# Designing a minibinder against Pcc1

A histidine on an exposed strand of the transcription factor Pcc1, from Candidatus Marsarchaeota group 2, offered a binder both backbone and side-chain hydrogen bonds. Beside that strand lay a largely hydrophobic helical surface. All structures and effects described here were computed, with each outcome resting on a modelled interface and none on measurement.

Target sequence: MYSKRMVRRLWPSPSEVCSVSTSTLGLTEVDAELCVHMVSPAQAESVYWAVLPEVETWPRGATSVRLTLSGSTVCAYIHATRISDMRAALNSVGSWLHVAATLLGEVA

Starting minibinder: MHYPYLIEISLRFKFNDDDDPRIIRVTLSRANGGTVKAEAREEYDDDEDDEEEEEELIRLILEFASRFFRV

The predicted pose of the binder on its target:
């Protein structure tokens, strides 16, 4: 595992948060792009088709999900208006991609 | 056939008081020999502090990526 320090340096101090915290109350949207670059186009295509039905039946409401396939890469695009909704969507989409990749990555 | 060699995750946060969306990109890759490389950086220099919820999303993304590198 490489550097953890890259994550920590982007946050301002707690005292700055106290003085400007109103900006965090203004969150209107959060978008996530989760791209998985696989070893082969055939594997990516199989994962895409396995996950696509779940994305197409995604409940309508505060979140939306799209799935794309390009070469050996499958991308999921998630839109939400609250962090808690994004967390739930990421858990679902990430789990589906993981399960599909595991099942379709069989070494038979 | 093993799991994906490279995972890229991008989060874009937009605030109605701020026209500068905050973008955090997390890249995970498996090097030859099985070493996992993790790299996260903000593409946009924003001095505003992220709430604990945003930090939780970053941890969630890293957790997802680690699952993809394991069976």
């Amino acid at each position: 595992m490489y550097s953890k320090r890259m994550v920590r340096r982007l946050w301002p101090s707690p005292s700055e948060v106290c003085s400007v915290s109103t900006s965090t109350l203004g969150l209107t949207e959060v978008d996530a792009e989760l791209c998985v670059h696989m070893v082969s186009p055939a594997q990516a295509e199989s994962v895409y088709w396995a996950v696509l039905p779940e994305v197409e039946t995604w409940p309508r409401g505060a979140t939306s999900v799209r799935l794309t396939l390009s070469g050996s890469t499958v991308c999921a695009y998630i839109h939400a208006t609250r962090i808690s909704d994004m967390r739930a969507a990421l858990n679902s989409v990430g789990s589906w991609l993981h399960v599909a990749a595991t099942l379709l990555g069989e070494v038979a | 056939m093993h799991y994906p060699y490279l995972i890229e995750i991008s989060l874009r946060f937009k605030f109605n008081d701020d026209d500068d969306p905050r973008i955090i990109r997390v890249t995970l890759s498996r090097a030859n020999g099985g070493t996992v490389k993790a790299e996260a950086r903000e593409e946009y220099d924003d001095d505003e502090d992220d709430e604990e919820e945003e930090e939780e999303l970053i941890r969630l993304i890293l957790e997802f990526a680690s699952r993809f590198f394991r069976v």

The 71-residue binder paired its first strand with the target from G26 to that histidine, H37, and laid its helix against target I83, R87, L90 and H98. Each variant was compared with the parent sequence, the best design up to that point. Swaps always refer to the binder.

## The paired strand and nearby loops

Predicted affinity after E48D/D50N turned out essentially unchanged. Both positions lay in a binder loop, where D50 had only brushed target P12, and neither new residue held a steady contact. The binder resettled, exchanging some contacts elsewhere, and the swaps were dropped.

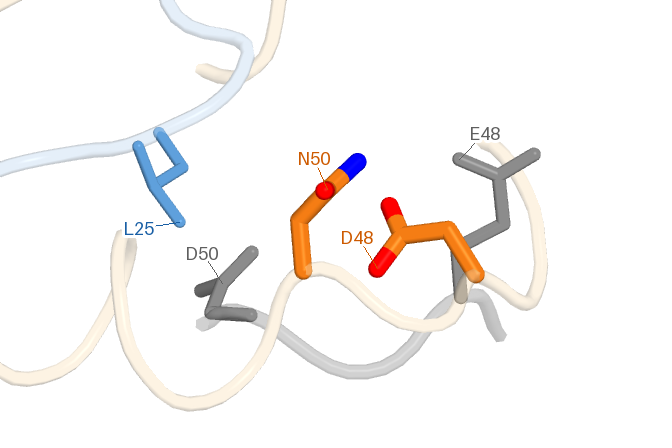
E48D/D50N near target L25, with the old binder overlaid on the new pose; old side chains are gray, new ones orange and target residues blue. These views use one predicted model apiece and draw its polar contacts as dashes; the text counts only contacts that most of the models share.

The L11F/R12F/E48T/E55L mutant was expected to bind much as the parent sequence did. On the binder strand, F11 kept target A32 and also reached L90, while F12 retained the backbone bond to target D31. T48 and L55 made no lasting contact. The binder helix lost contacts with target I83 and M86, perhaps offsetting the added aromatic packing. The parent sequence stayed.

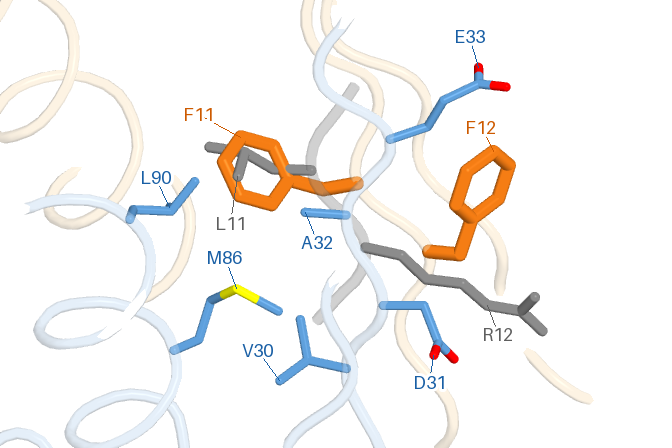
L11F and R12F with target V30, D31, A32, E33, M86 and L90.

Against the target, L11I/E39K/E56R was predicted to perform on par with the parent sequence. Branched I11 only grazed target A32 and its surroundings, K39 lost the contact with target M6, and R56 put a positive charge beside target R87. These apparent drawbacks carried no clear net cost, but the swaps were not kept.

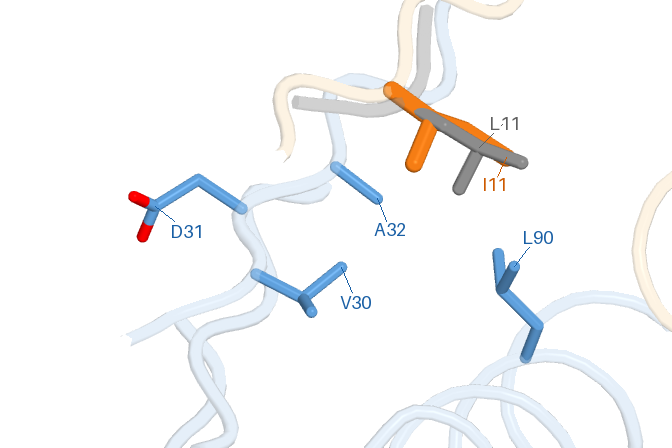
L11I with target V30, D31, A32 and L90.

## The binder's ends

Modelled affinity after H2Y/Y5E/F68L came out higher. Binder H2 had held no steady contact, whereas Y2 lay against target M38, Q43, A101, L104 and G105 and made a backbone hydrogen bond with A101. E5 added a backbone bond with target H37 and met V39. In the helix, L68 kept target H98 but gave up V36 and L97. A tyrosine ring on a mostly nonpolar patch and longer strand pairing were both plausible causes, and all three swaps entered the parent sequence.

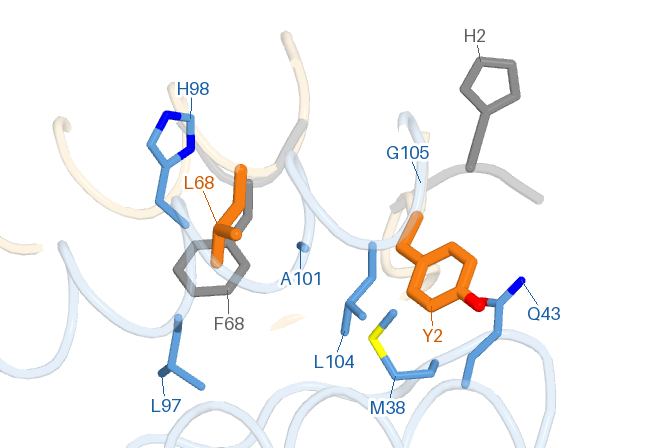
H2Y and F68L, overlaid on the new pose, with target M38, Q43, L97, H98, A101, L104 and G105.

## Along the strand and the helix

The R12L/E51D mutant was predicted to bind about as avidly as the parent sequence. L12 preserved the bond to target D31, as one would expect of a bond made through the backbone. The shorter D51 in the binder loop only skimmed target T24, where E51 had rested. Neither swap was retained.

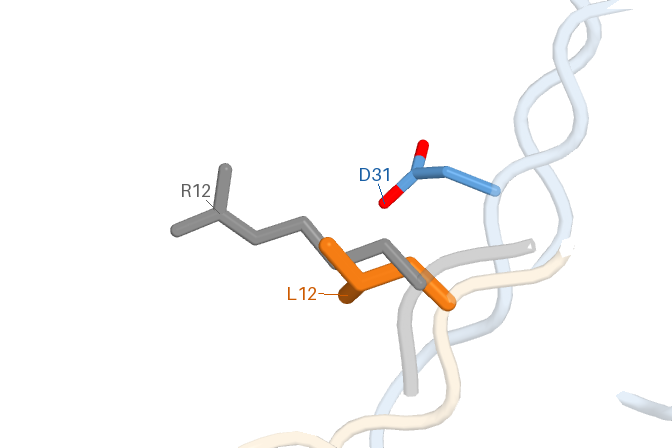
R12L beside target D31.

In the model, A40L/E53L performed on a level with the parent sequence. L40, on the binder's third strand, came lightly against target M6 and R9. L53 met target I83 just as E53 had, suggesting that glutamate's methylene groups already supplied enough nonpolar surface there. The parent sequence stood.

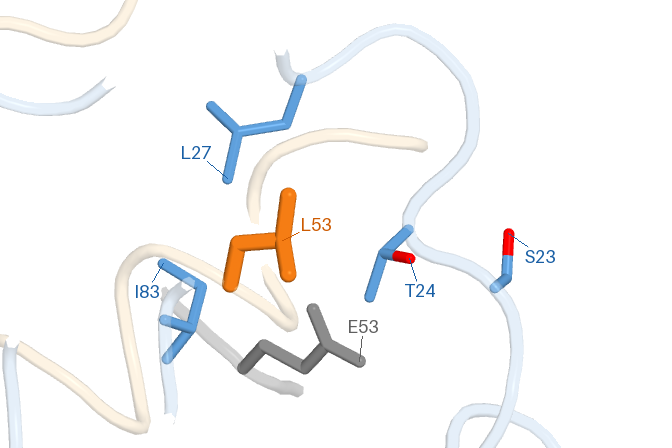
E53L, overlaid on the new pose, with target S23, T24, L27 and I83.

Computed affinity rose with S10I/F15Y/N16E/L57F. I10 kept the backbone bond with target E33 and added side-chain packing against it; β-branched residues also generally suit strands. Y15 stayed on target G26 and L27 but left T24, and E16 kept the backbone bond to G26 but left T28. In the helix, F57 covered target I83, M86 and R87, as leucine had, with a broader side chain. No single swap could be credited, and all four were carried forward.

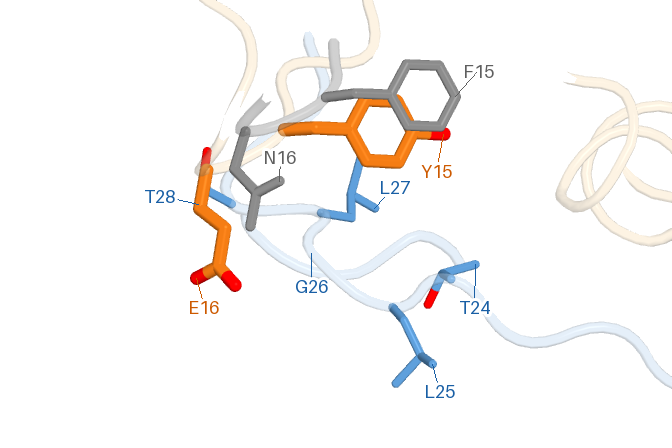
F15Y and N16E with target T24, L25, G26, L27 and T28.

The E42R/F64L mutant was expected to match the parent sequence in binding. Binder position 42 had no steady contact with either charge. In the helix, F64 had rested on target G94, while L64 also met L90 and N91. Leucine thus appeared to fit this surface, though the pair brought no advantage and was set aside.

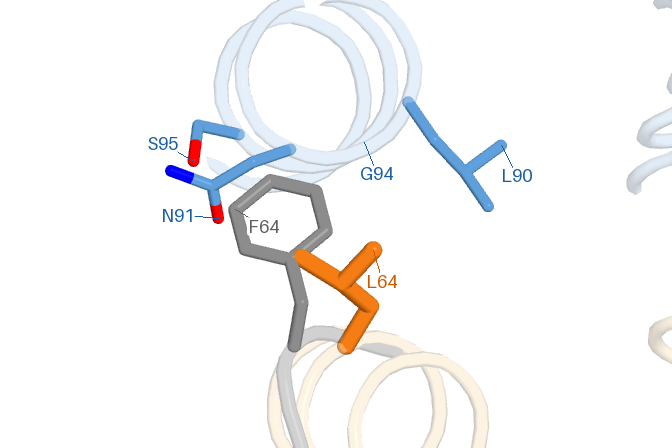
F64L with target L90, N91, G94 and S95.

Against the target, E5L/V36Y/D50Q/R59S was computed to do about as well as the parent sequence. L5 kept the backbone bond with target H37 and the contact with V39, and added M38. S59 lost arginine's contact with target P14, while binder Y36 and Q50 stayed unengaged. Strand pairing evidently did not need glutamate at position 5. None of the swaps was adopted.

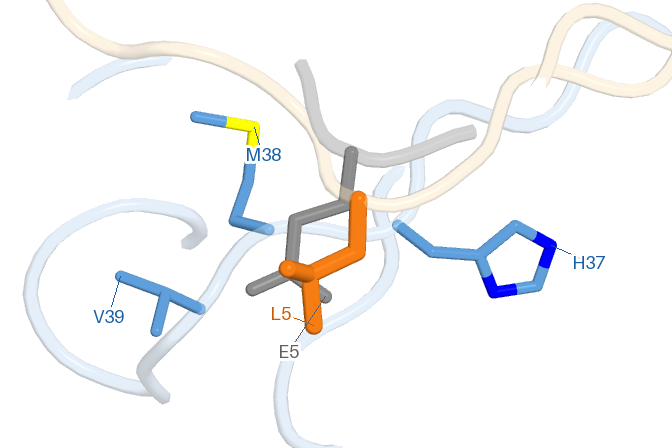
E5L, overlaid on the new pose, with target H37, M38 and V39.

Predicted affinity following A40I/L60F was higher. Binder L60 had been touching only target R87, whereas F60 extended across R87, L90 and N91. An aromatic ring can lie along an arginine side chain while covering a neighbouring leucine, which made F60 the likelier contributor. I40 had no steady target contact, although an effect through the binder's own fold remained possible. Both joined the parent sequence.

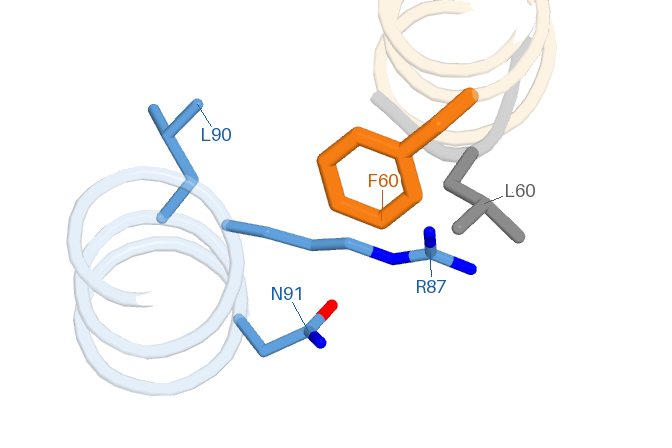
L60F with target R87, L90 and N91.

## Around target H37

The L6T/E16T/E48Q mutant was predicted to bind just as the parent sequence did. T6 kept both the backbone bond and the packing with target H37. T16 stayed paired with target G26, replacing side-chain packing with a hydrogen bond to its backbone, and Q48 remained out of contact. With the pairing preserved and nothing gained overall, the swaps were dropped.

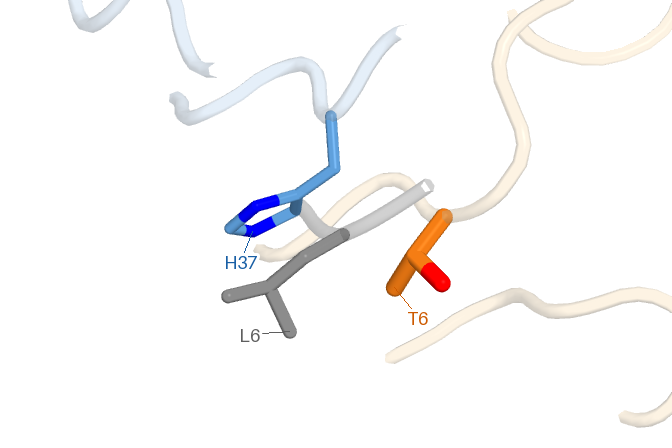
L6T beside target H37.

Y2H/L6A was modelled as performing on par with the parent sequence. Even the small A6 maintained the bond and contact with target H37. H2, however, lost tyrosine's whole patch, including the backbone bond with target A101, and merely brushed V39. The contacts did not explain why this cost so little. The parent sequence was kept.

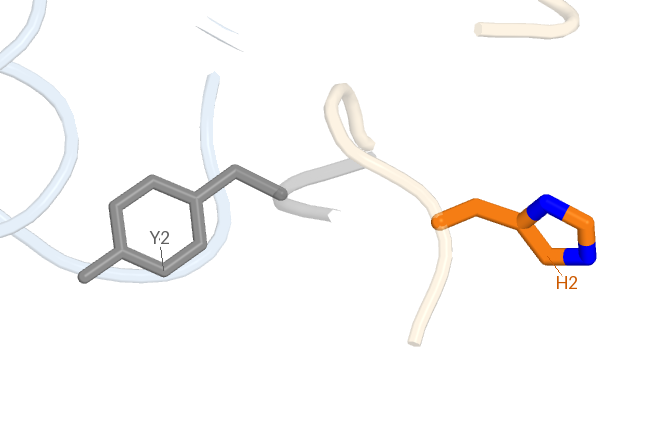
Y2H, overlaid on the new pose, with no target residue near enough to draw.

Modelled affinity after L6K/A38L turned out higher. K6 made the same backbone bond and contact with target H37 as leucine, and binder position 38, on the third strand, had no steady target contact before or after. The contacts left this gain unexplained. Both swaps were carried forward.

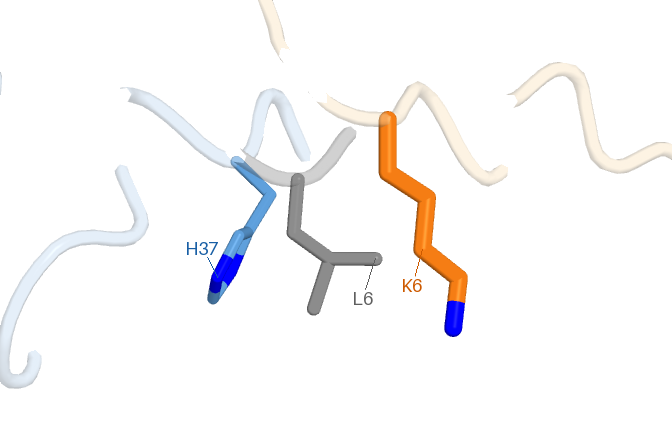
L6K beside target H37.

## The helix and the terminal patch

The D50L/F64L mutant was expected to bind more avidly than the parent sequence. L50 made no steady target contact, and L64 kept target L90 while giving up phenylalanine's contacts with L34 and G94. As the binder resettled, its L68 gained target G94 and H98, and its I7 gained V36. The smaller residue may have let the helix seat better, but F64L had brought no gain alongside E42R in an earlier parent, so D50L or the changed background may have mattered. Both swaps were kept.

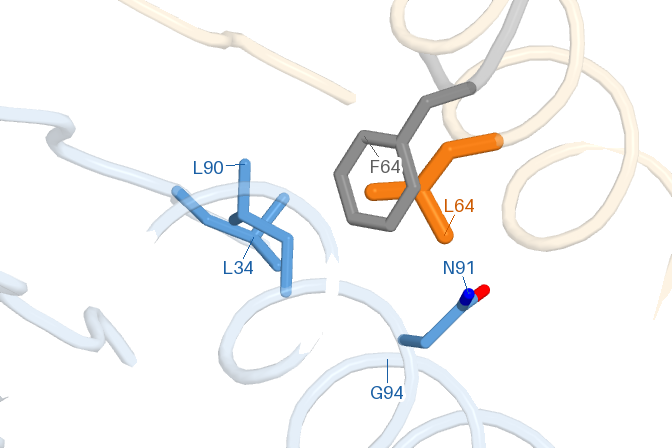
F64L with target L34, L90, N91 and G94.

Against the target, P4V/V71Q was predicted to equal the parent sequence. V4 kept target V36 but lost M38, and the polar Q71 only grazed target H98, A101 and T102, where valine had nestled. Binder Y2 also left target M38, while Y3 gained a backbone bond with target V39, possibly in compensation. The variant was set aside.

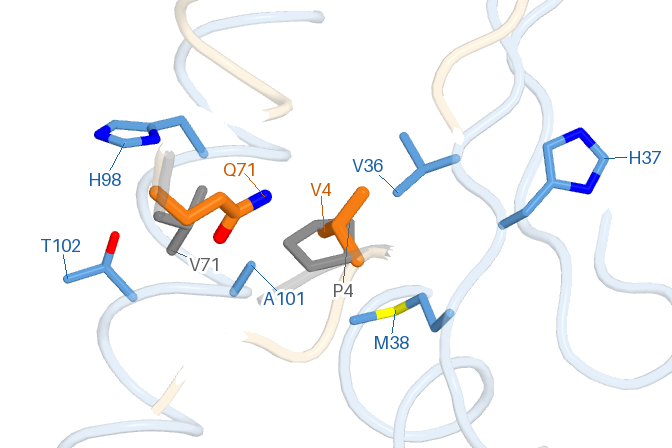
P4V and V71Q with target V36, H37, M38, H98, A101 and T102.

Computed affinity following Y2H/E42R came out lower. H2 hydrogen-bonded to target Q43 and stayed against L104 and G105, but lacked tyrosine's contact with M38. R42 again had no steady contact. Reduced coverage of the patch was a plausible cause, yet each swap had been tolerated earlier in other company, so any preference for tyrosine seemed to depend on context. The parent sequence stayed.

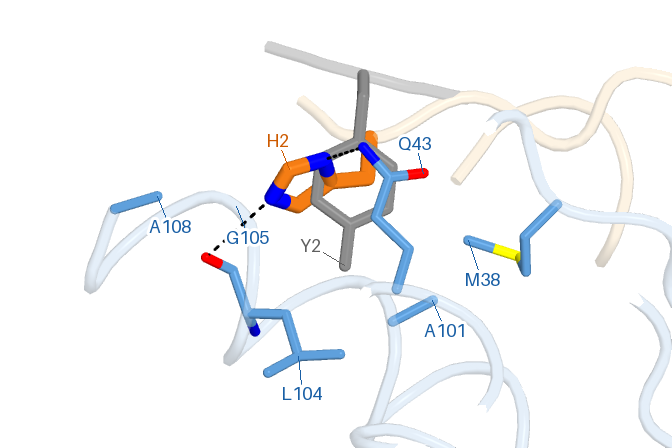
Y2H, overlaid on the new pose, with target M38, Q43, A101, L104, G105 and A108.

## The strand's inner face and the loops

The L11N/E16L mutant was predicted to bind far less avidly than the parent sequence. N11 lost the contact with target A32, L16 lost both the backbone bond with target G26 and the contact with T28, and the binder adopted a different pose. Phenylalanine and isoleucine had been tolerated at position 11, so a polar amide in this hydrophobic spot may have disrupted the pairing, although E16L could have contributed. Both swaps were discarded.

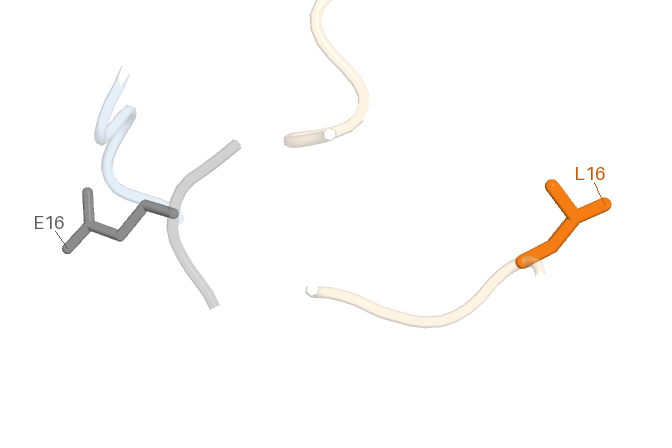
E16L, overlaid on the new pose, with no target residue near enough to draw.

In the model, I9Y/F13V performed far worse than the parent sequence. Y9 kept target L34 and reached L90, while V13 held target L27 and V30 but fell short of I83. Binder I7, E54 and L68 also lost contacts, with target V36, I83 and L34 respectively, although binder R67 gained a hydrogen bond to target N91. Crowding at position 9, a cavity at 13, or both may have unsettled the core. Neither swap was kept.

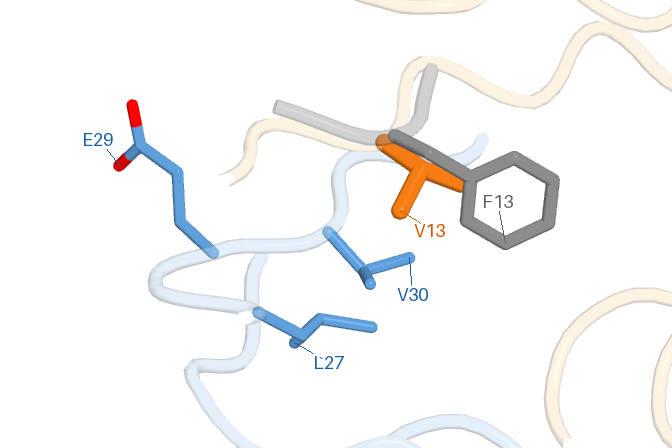
F13V, overlaid on the new pose, with target L27, E29 and V30.

Predicted affinity after E48D/R59E was about the same. D48 lost a faint loop contact with target L25, and the charge reversal at binder position 59 involved no steady target contact. The parent sequence remained.

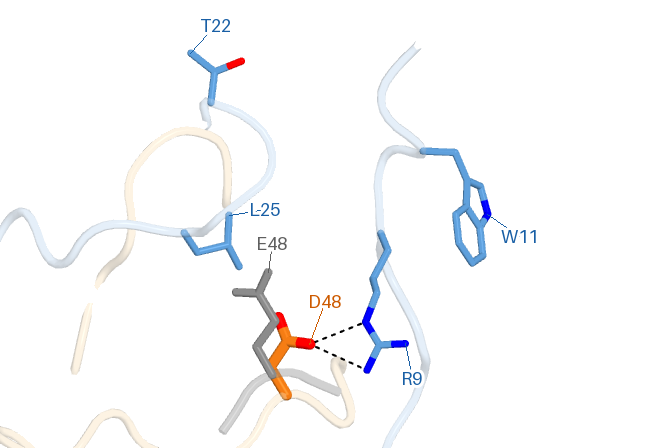
E48D with target R9, W11, T22 and L25.

## What the target asked of a binder

The best design came from D50L/F64L and also carried H2Y/Y5E/F68L, S10I/F15Y/N16E/L57F, A40I/L60F and L6K/A38L. It was predicted to bind far better than the starting design, with a confidently modelled interface.

Final minibinder: MYYPEKIEIILRFKYEDDDDPRIIRVTLSRANGGTVKLEIREEYDDDEDLEEEEEEFIRFILELASRLFRV

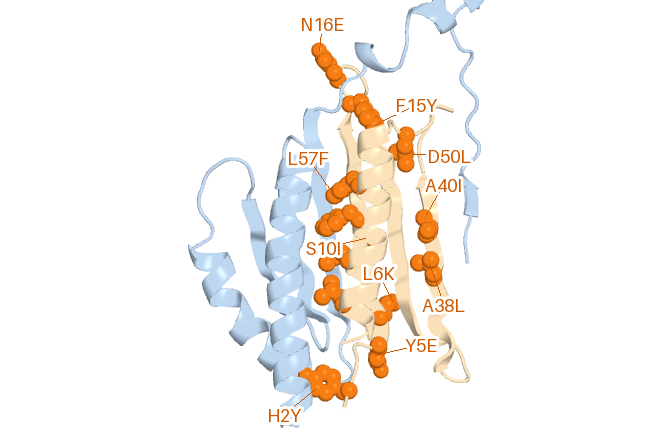
The final complex, with the target pale blue, the binder pale orange and side chains that differ from the start as orange spheres.

The predictions favored a binder strand running from position 5 to 16, paired through its backbone with the target from H37 to G26, with binder E8 also hydrogen-bonding to H37. Positions 5, 6 and 12 accepted varied side chains. The inner face was more demanding, and the favored designs had well-fitted hydrophobic residues there: I9 on target L34, L11 on A32, and F13 among L27, V30 and I83.

On the binder helix, the predictions favored aromatic F57 and F60 over target I83, M86, R87, L90 and N91, followed by leucines at 64 and 68 along target L90 to H98. Binder Y2 suited the patch around target M38 and L104. These preferences all came from combined swaps, so each remained an inference.

The combinations to avoid were a polar residue at 11 with leucine at 16, and a bulky residue at 9 with a small one at 13. Y2H with E42R was also disfavored, whereas variants that altered peripheral positions such as 48 and 59 left predicted binding about the same.